Mutating a minibinder against a Propioniciclava NYN domain protein

The target is an NYN domain-containing protein from an unclassified Propioniciclava, possibly just one of its domains.

Target sequence: MDAEVIGALLDGFTCPWTFSRAFDTVLDTDEAWRAVARLPGIDGVRTAGSARALEHGLDDLVRRARADARVAALVVADGELHPDHVPWLARAGVRQFHVADQVRPGGSRKAYVDEGLVRSWRRLVDTEVAHARR

Starting binder: SDEKAEVKEARKRLAEILAELGPGSAHTLEIDAFDADDDDDDDDRLLRVTVSAVNPDGAGVPETRSFWFPVR

Modelled complex:
């Protein structure tokens, strides 16, 4: 439904764009994936695979990404991402991961981003994605 | 209601923001959706468009503008 409006909005614009975790609130997820995957310029869908968190939606995302490479390419894994989720998602073909509080000391929203935590998350993602490509 | 008019106005606002942020700059968008207040014959939803641009010198926080508009 929103896909037609978004398509009309972006017609003629070439900016890459990401659809938010509002994706996780749709009733018919299969239809939603088909609709957004056709939209020009989309390069990400932020999703936990669930209206809750990645811990709850991991299996569904892994299943969908394994079944459809287009879905795998679009997923931006988001929603309390934990390091243990990364190997499963990467093996399924997911290449994009969202962290925010995870790169702040103690997970605090009041703390500044910690460069060391960013490097650790980057190394984890790069390592697991490299393993999955083999 | 008049979805085509809302989209036309939103396209104008998007074009204005892109021009303000720099026609040659790299831009990324995020599109978010909200359920509006639920009443009997109105399917009010809001789309929010956030446009981000990287500052040309790489200094500081990327410049960001947002707007939203109603849809069915």
């Amino acid at each position: 439904m929103d896909a037609e409006v978004i398509g009309a909005l972006l017609d003629g614009f070439t900016c890459p764009w990401t659809f938010s975790r509002a994706f996780d609130t749709v009733l018919d997820t299969d239809e939603a994936w088909r609709a957004v995957a056709r939209l020009p310029g989309i390069d990400g869908v932020r999703t936990a695979g669930s209206a809750r968190a990645l811990e709850h939606g991991l299996d569904d995302l892994v299943r969908r990404a394994r079944a459809d490479a287009r879905v795998a390419a679009l997923v931006v894994a988001d929603g309390e991402l934990h390091p243990d989720h990364v190997p499963w998602l990467a093996r399924a073909g997911v290449r994009q991961f969202h962290v925010a509080d995870q790169v702040r000391p103690g997970g605090s929203r009041k703390a500044y981003v910690d460069e060391g935590l960013v490097r650790s998350w980057r190394r984890l993602v790069d390592t697991e994605v490299a393993h999955a490509r083999r | 209601s008049d979805e085509k008019a809302e989209v036309k106005e939103a396209r104008k606002r998007l074009a204005e923001i892109l021009a303000e942020l720099g026609p040659g700059s790299a831009h990324t968008l995020e599109i978010d959706a909200f359920d509006a207040d639920d009443d009997d014959d109105d399917d009010d939803r809001l789309l929010r468009v956030t446009v981000s641009a990287v500052n040309p010198d790489g200094a500081g926080v990327p410049e960001t503008r947002s707007f939203w508009f109603p849809v069915r």

All structures and effects on binding here are computed estimates, not measurements.

1. The first round combines L29N, E30F and A33I in the binder's first strand. L29 touches target C15 and W17 and makes backbone hydrogen bonds with P16 and T18, E30 forms a salt bridge with target R46, and A33 makes little contact. The predicted effect on binding is strongly unfavorable. I33 reaches target I6 and S20, but N29 keeps only C15 and F30 meets R46 without a salt bridge. Binder I31 also loses target F19 and its backbone bond to S20, suggesting that the strand pairing loosens.

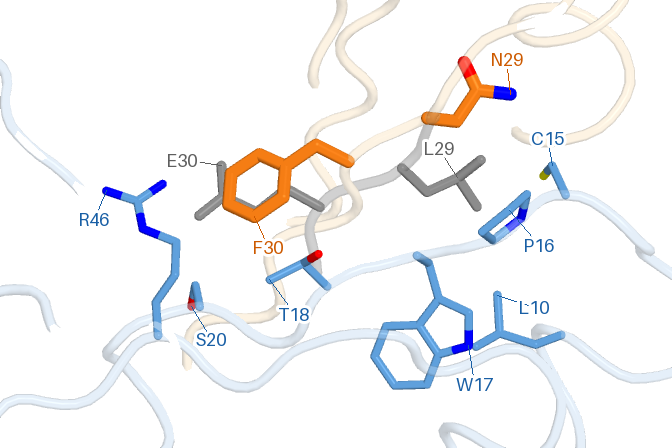
L29N and E30F near target C15, W17 and R46, with old side chains gray, new ones orange and target residues blue. Each close-up shows one of several predicted models, with close polar atoms joined by dashes; a bond that most other predictions lack is treated as absent in the text.

2. Next come R11L, L18E and F69Y. In the binder's first helix, R11 hydrogen-bonds to the backbone of target A8, L9 and D11, and L18 lies against target F13 and C15. F69, in the third strand, covers target V5 and L9. The modelled mutations seem to hurt binding badly, leaving no reliable placement. Leucine cannot make arginine's side-chain hydrogen bonds, and the other two mutations bring polar groups to nonpolar surfaces, so any could contribute.

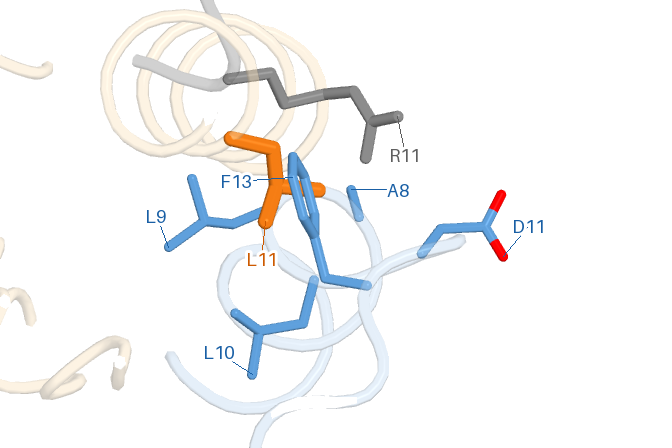
R11L, overlaid on the earlier pose, near target A8, L9 and D11.

3. L14M and V71S change a helix residue touching target F13 and a loop residue touching target V5. According to the prediction, the binder becomes far worse at holding the target. Its position is uncertain, though serine plausibly covers V5 poorly and flexible methionine may fit F13 less snugly.

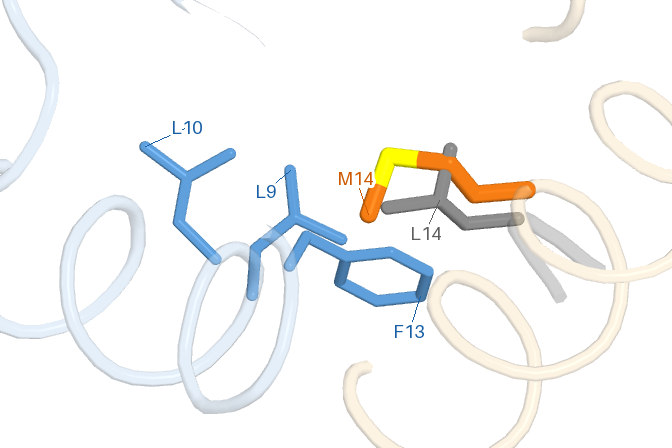
L14M beside target L9, L10 and F13.

4. L29V and I31V shorten two strand residues. L29 meets target C15 and W17, while I31 sits among target I6, L10, W17 and F19. Predicted affinity declines sharply, and no dependable complex emerges. Valine suits strands, so the likelier problem is too little side chain to fill this hydrophobic patch.

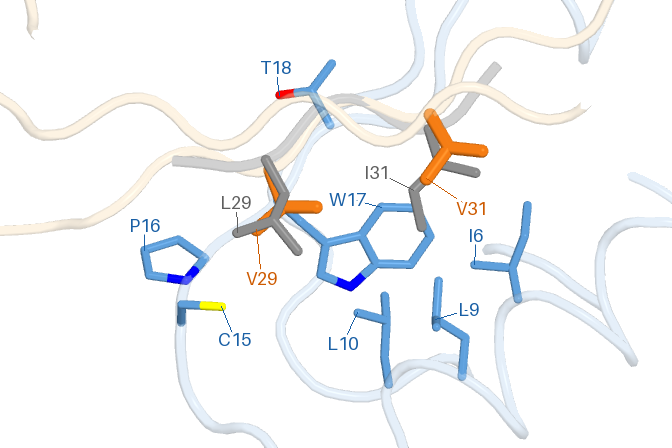
I31V and L29V near target I6, L10, C15 and W17.

5. This round pairs A33E with G60P. A33 only grazes target D2, S20 and A22, and loop residue G60 has no lasting target contact. Against the best design so far, the variant wins on predicted affinity, and both mutations are kept. E33 touches target M1 and hydrogen-bonds to the backbone of M1 and D2, which may outweigh the nearby negative charge of D2. P60 stays off the target but could stiffen its loop.

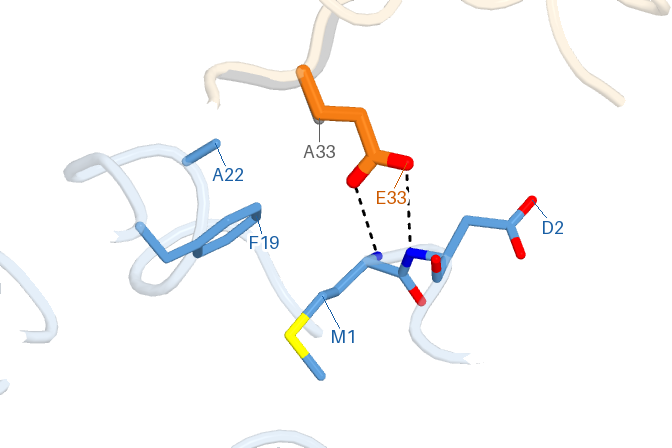
A33E near target M1, D2 and F19.

6. L18M and V71I alter the residues lying against target F13 and C15, and against target V5, respectively. Binding is predicted to be enhanced, and both carry forward. M18 retains F13, I71 retains V5, and binder T28 now meets target P16. Slightly better hydrophobic packing is plausible, but neither mutation can be credited alone.

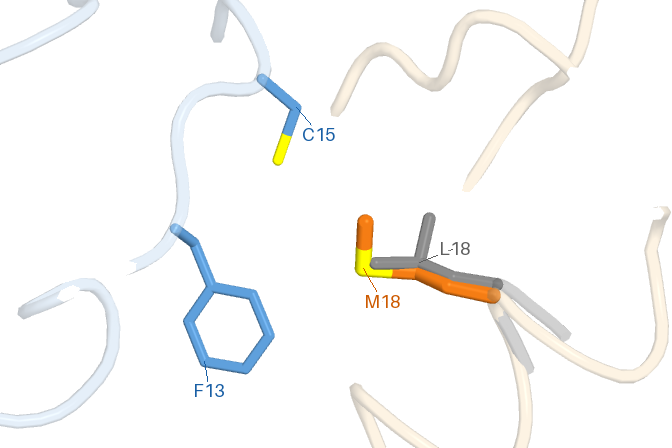
L18M beside target F13 and C15.

7. R11V, I31V and R72A replace the arginine bonded to the target backbone, the isoleucine on target I6, W17 and F19, and a terminal arginine that now forms a salt bridge with target D2. The computed verdict on binding is strongly unfavorable. No trustworthy pose remains, perhaps because hydrogen bonds, packing and a charge pair are all given up together.

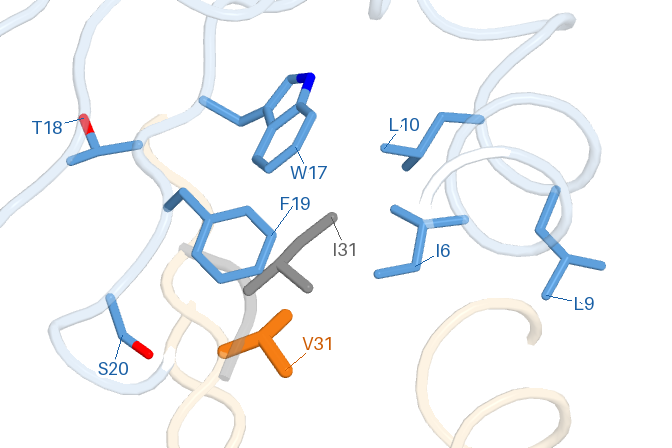
I31V among target I6, L10, W17 and F19.

8. E3L, R11H and D32N follow. Binder E3 touches target V5 near the like-charged D2, R11 bonds to the target backbone, and D32 hydrogen-bonds to target S20. In the prediction, the set seems to hurt binding severely, and the binder cannot be placed with confidence. Histidine may be too short to stand in for arginine, although the other mutations cloud that reading.

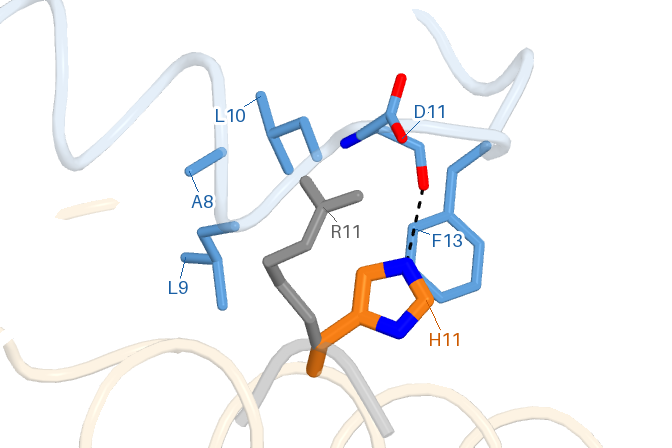
R11H near target A8, L9, D11 and F13.

9. K12A changes a helix residue with no stable target contact, while F69V removes the ring covering target V5 and L9. The binder is predicted to be worse at holding the target. V69 no longer engages it, binder E3 leaves target V5, and R11 loses its hydrogen bond to target L9. The helix may settle differently, through either mutation.

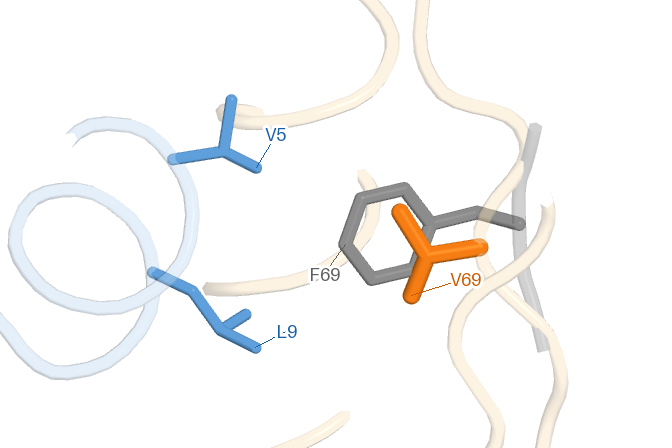
F69V opposite target V5 and L9.

10. E3Y and I71Y put tyrosines at two positions touching target V5. Predicted affinity holds steady, and neither is adopted. Both rings keep V5, with Y3 hydrogen-bonding to target E4 and Y71 to target D2, while binder L47 loses contact with V5. The gains and losses may cancel.

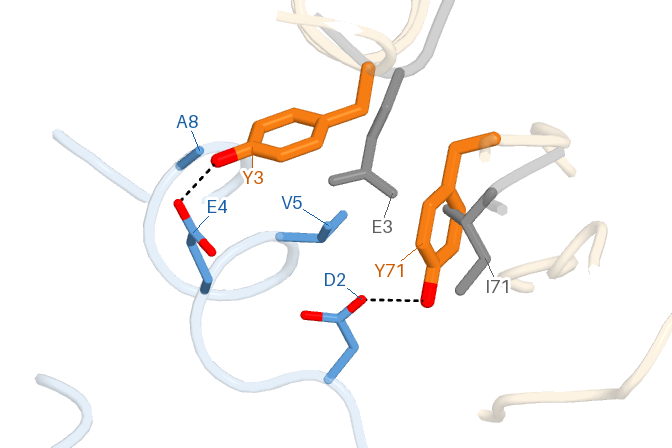
E3Y and I71Y around target D2, E4 and V5.

11. This round tries V7R, A10E and I31Q. In the helix, V7 rests on target A8 and A10 brushes target L9, while I31 occupies the hydrophobic patch. Compared with the best design so far, the variant loses heavily on predicted affinity and has no credible pose. All three mutations put polar or charged groups against nonpolar surface, where shedding water is probably costly.

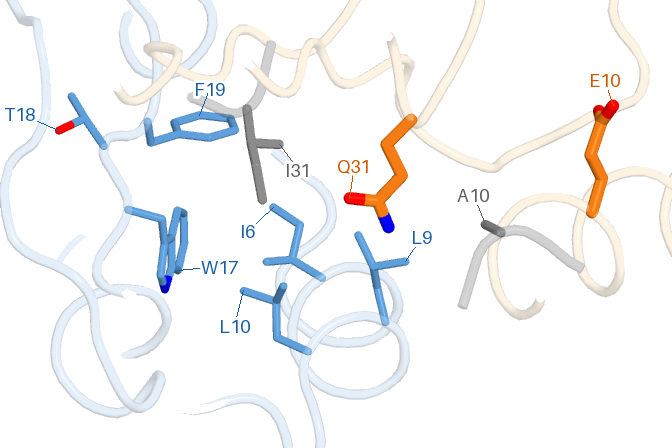
I31Q and A10E, overlaid on the earlier pose, near target I6, L9, W17 and F19.

12. E3L, V7I and W68N come next. E3 sits by target V5 and D2, V7 touches target A8, and W68 has no steady contact. Modelled binding is enhanced, and all three are kept. L3 holds V5 without the charge repulsion from D2, and I7 spans both V5 and A8. This likely outweighs the loss of binder T28's contact with target P16 and L47's with V5, though N68 could help indirectly. The drop in round 8 now looks more attributable to R11H or D32N than to E3L.

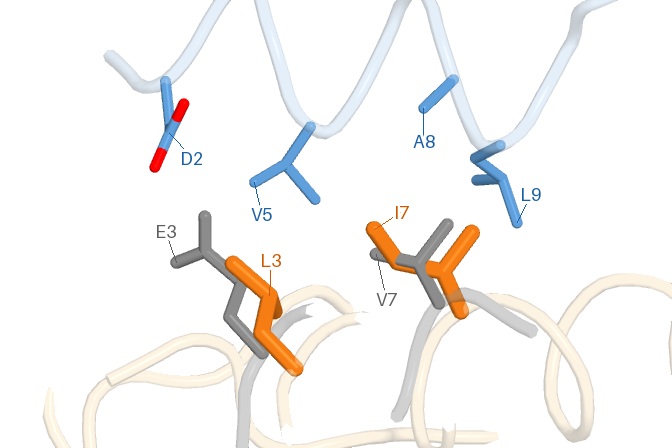
V7I and E3L near target D2, V5 and A8.

13. D42R changes a loop residue with no persistent target contact, and F69V again removes the ring from target V5 and L9. The predicted effect on binding is neutral, so neither is retained. Neither new residue engages the target, but binder L47 gains target I6. Given round 9, the need for F69 may depend on its surroundings, with I7 or L47 perhaps compensating here.

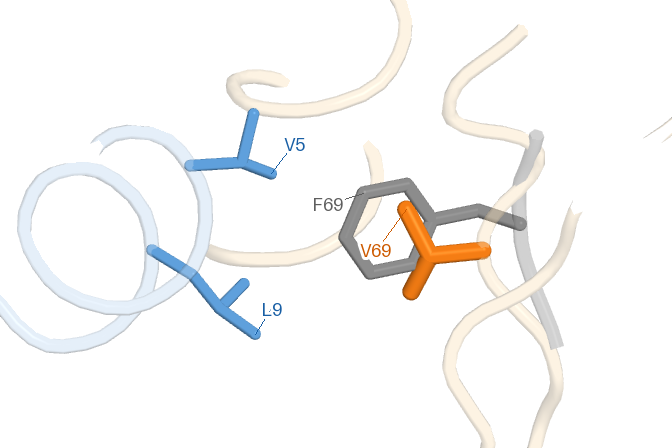
F69V across from target V5 and L9.

14. L29R, I31M and V49I change both strand residues on target W17, plus a second-strand residue that skims target L9. The computed complex suggests that they hurt binding greatly, with no convincing placement. A charge at 29 and an unbranched side chain at 31 may both suit the hydrophobic patch poorly.

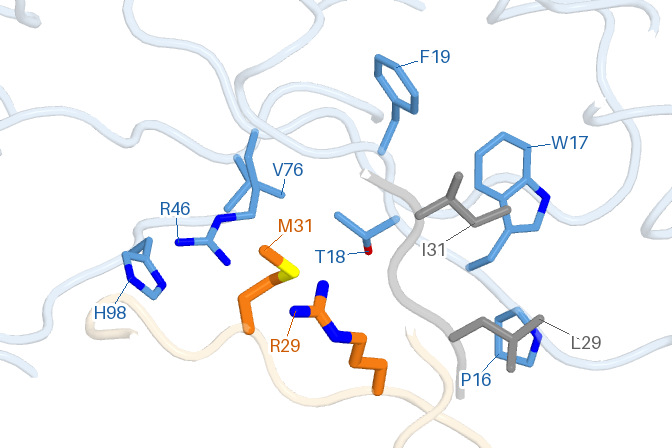
I31M and L29R, overlaid on the earlier pose, near target P16, W17, T18 and F19.

15. H27F and T28M alter strand residues that lightly touch target P16, with H27 also grazing C15. According to the prediction, the binder is no better or worse at holding the target, and both are set aside. F27 rests against C15, while M28 only brushes target P16 and D43. These peripheral contacts apparently add little.

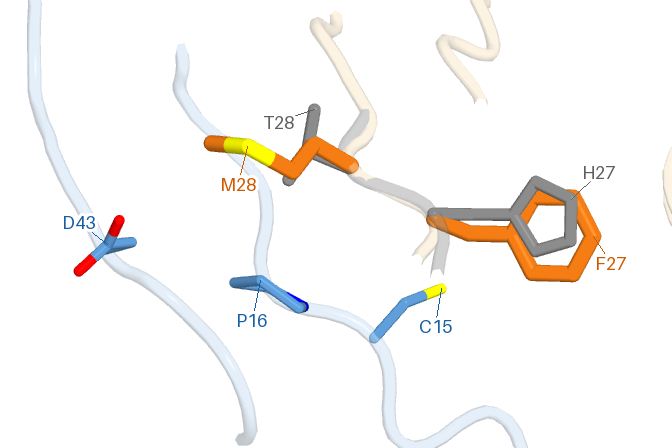
H27F and T28M near target C15, P16 and D43.

16. L29E and L47S replace the leucine on target C15 and W17 and a second-strand leucine in faint contact with target V5 and I6. Predicted affinity declines steeply, and the pose becomes unreliable. Glutamate probably sits badly on this nonpolar surface, and serine may weaken the binder's own packing.

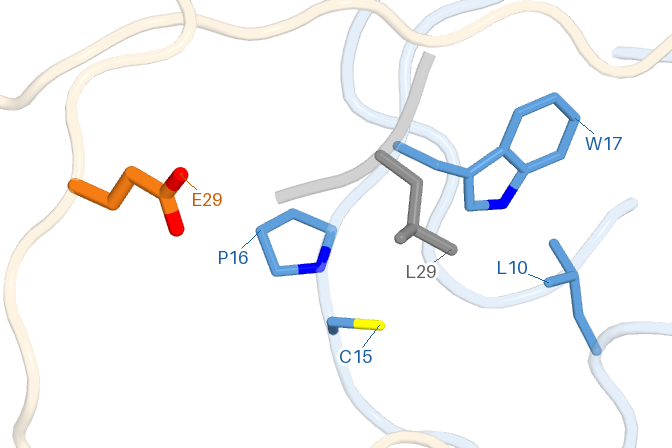
L29E, overlaid on the earlier pose, near target C15, P16 and W17.

The best design overall comes from round 12 and carries E3L, V7I, L18M, A33E, G60P, W68N and V71I. It is predicted to bind far better than the starting design, with a confidently modelled interface.

Final binder: SDLKAEIKEARKRLAEIMAELGPGSAHTLEIDEFDADDDDDDDDRLLRVTVSAVNPDGAPVPETRSFNFPIR

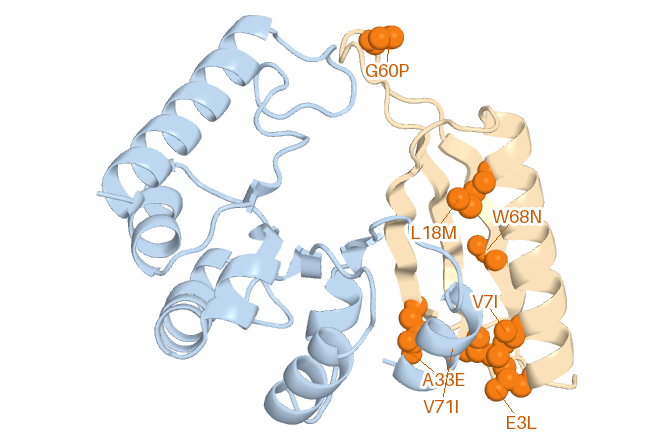
The final complex, with the target pale blue, the binder pale orange and mutated side chains as orange spheres.

For this target, the predictions favor a binder strand that pairs with the backbone of target P16, T18 and S20, while L29 and I31 cover target I6, L10, C15, W17 and F19. Along that strand, E30 pairs with target R46, D32 bonds to target S20, and E33 reaches the target's N-terminus. In the helix, they favor R11 for hydrogen bonds to the target backbone, with L14 and M18 against target F13. Around target V5, A8 and L9, they favor hydrophobic L3, I7, F69 and I71, although tyrosines at 3 and 71 are tolerated together and F69 is sometimes dispensable.

The predictions argue against shortening L29 and I31, making them polar or charged, or replacing R11. Every variant altering one of those positions fares far worse, though always alongside other mutations, so no single substitution is proven responsible.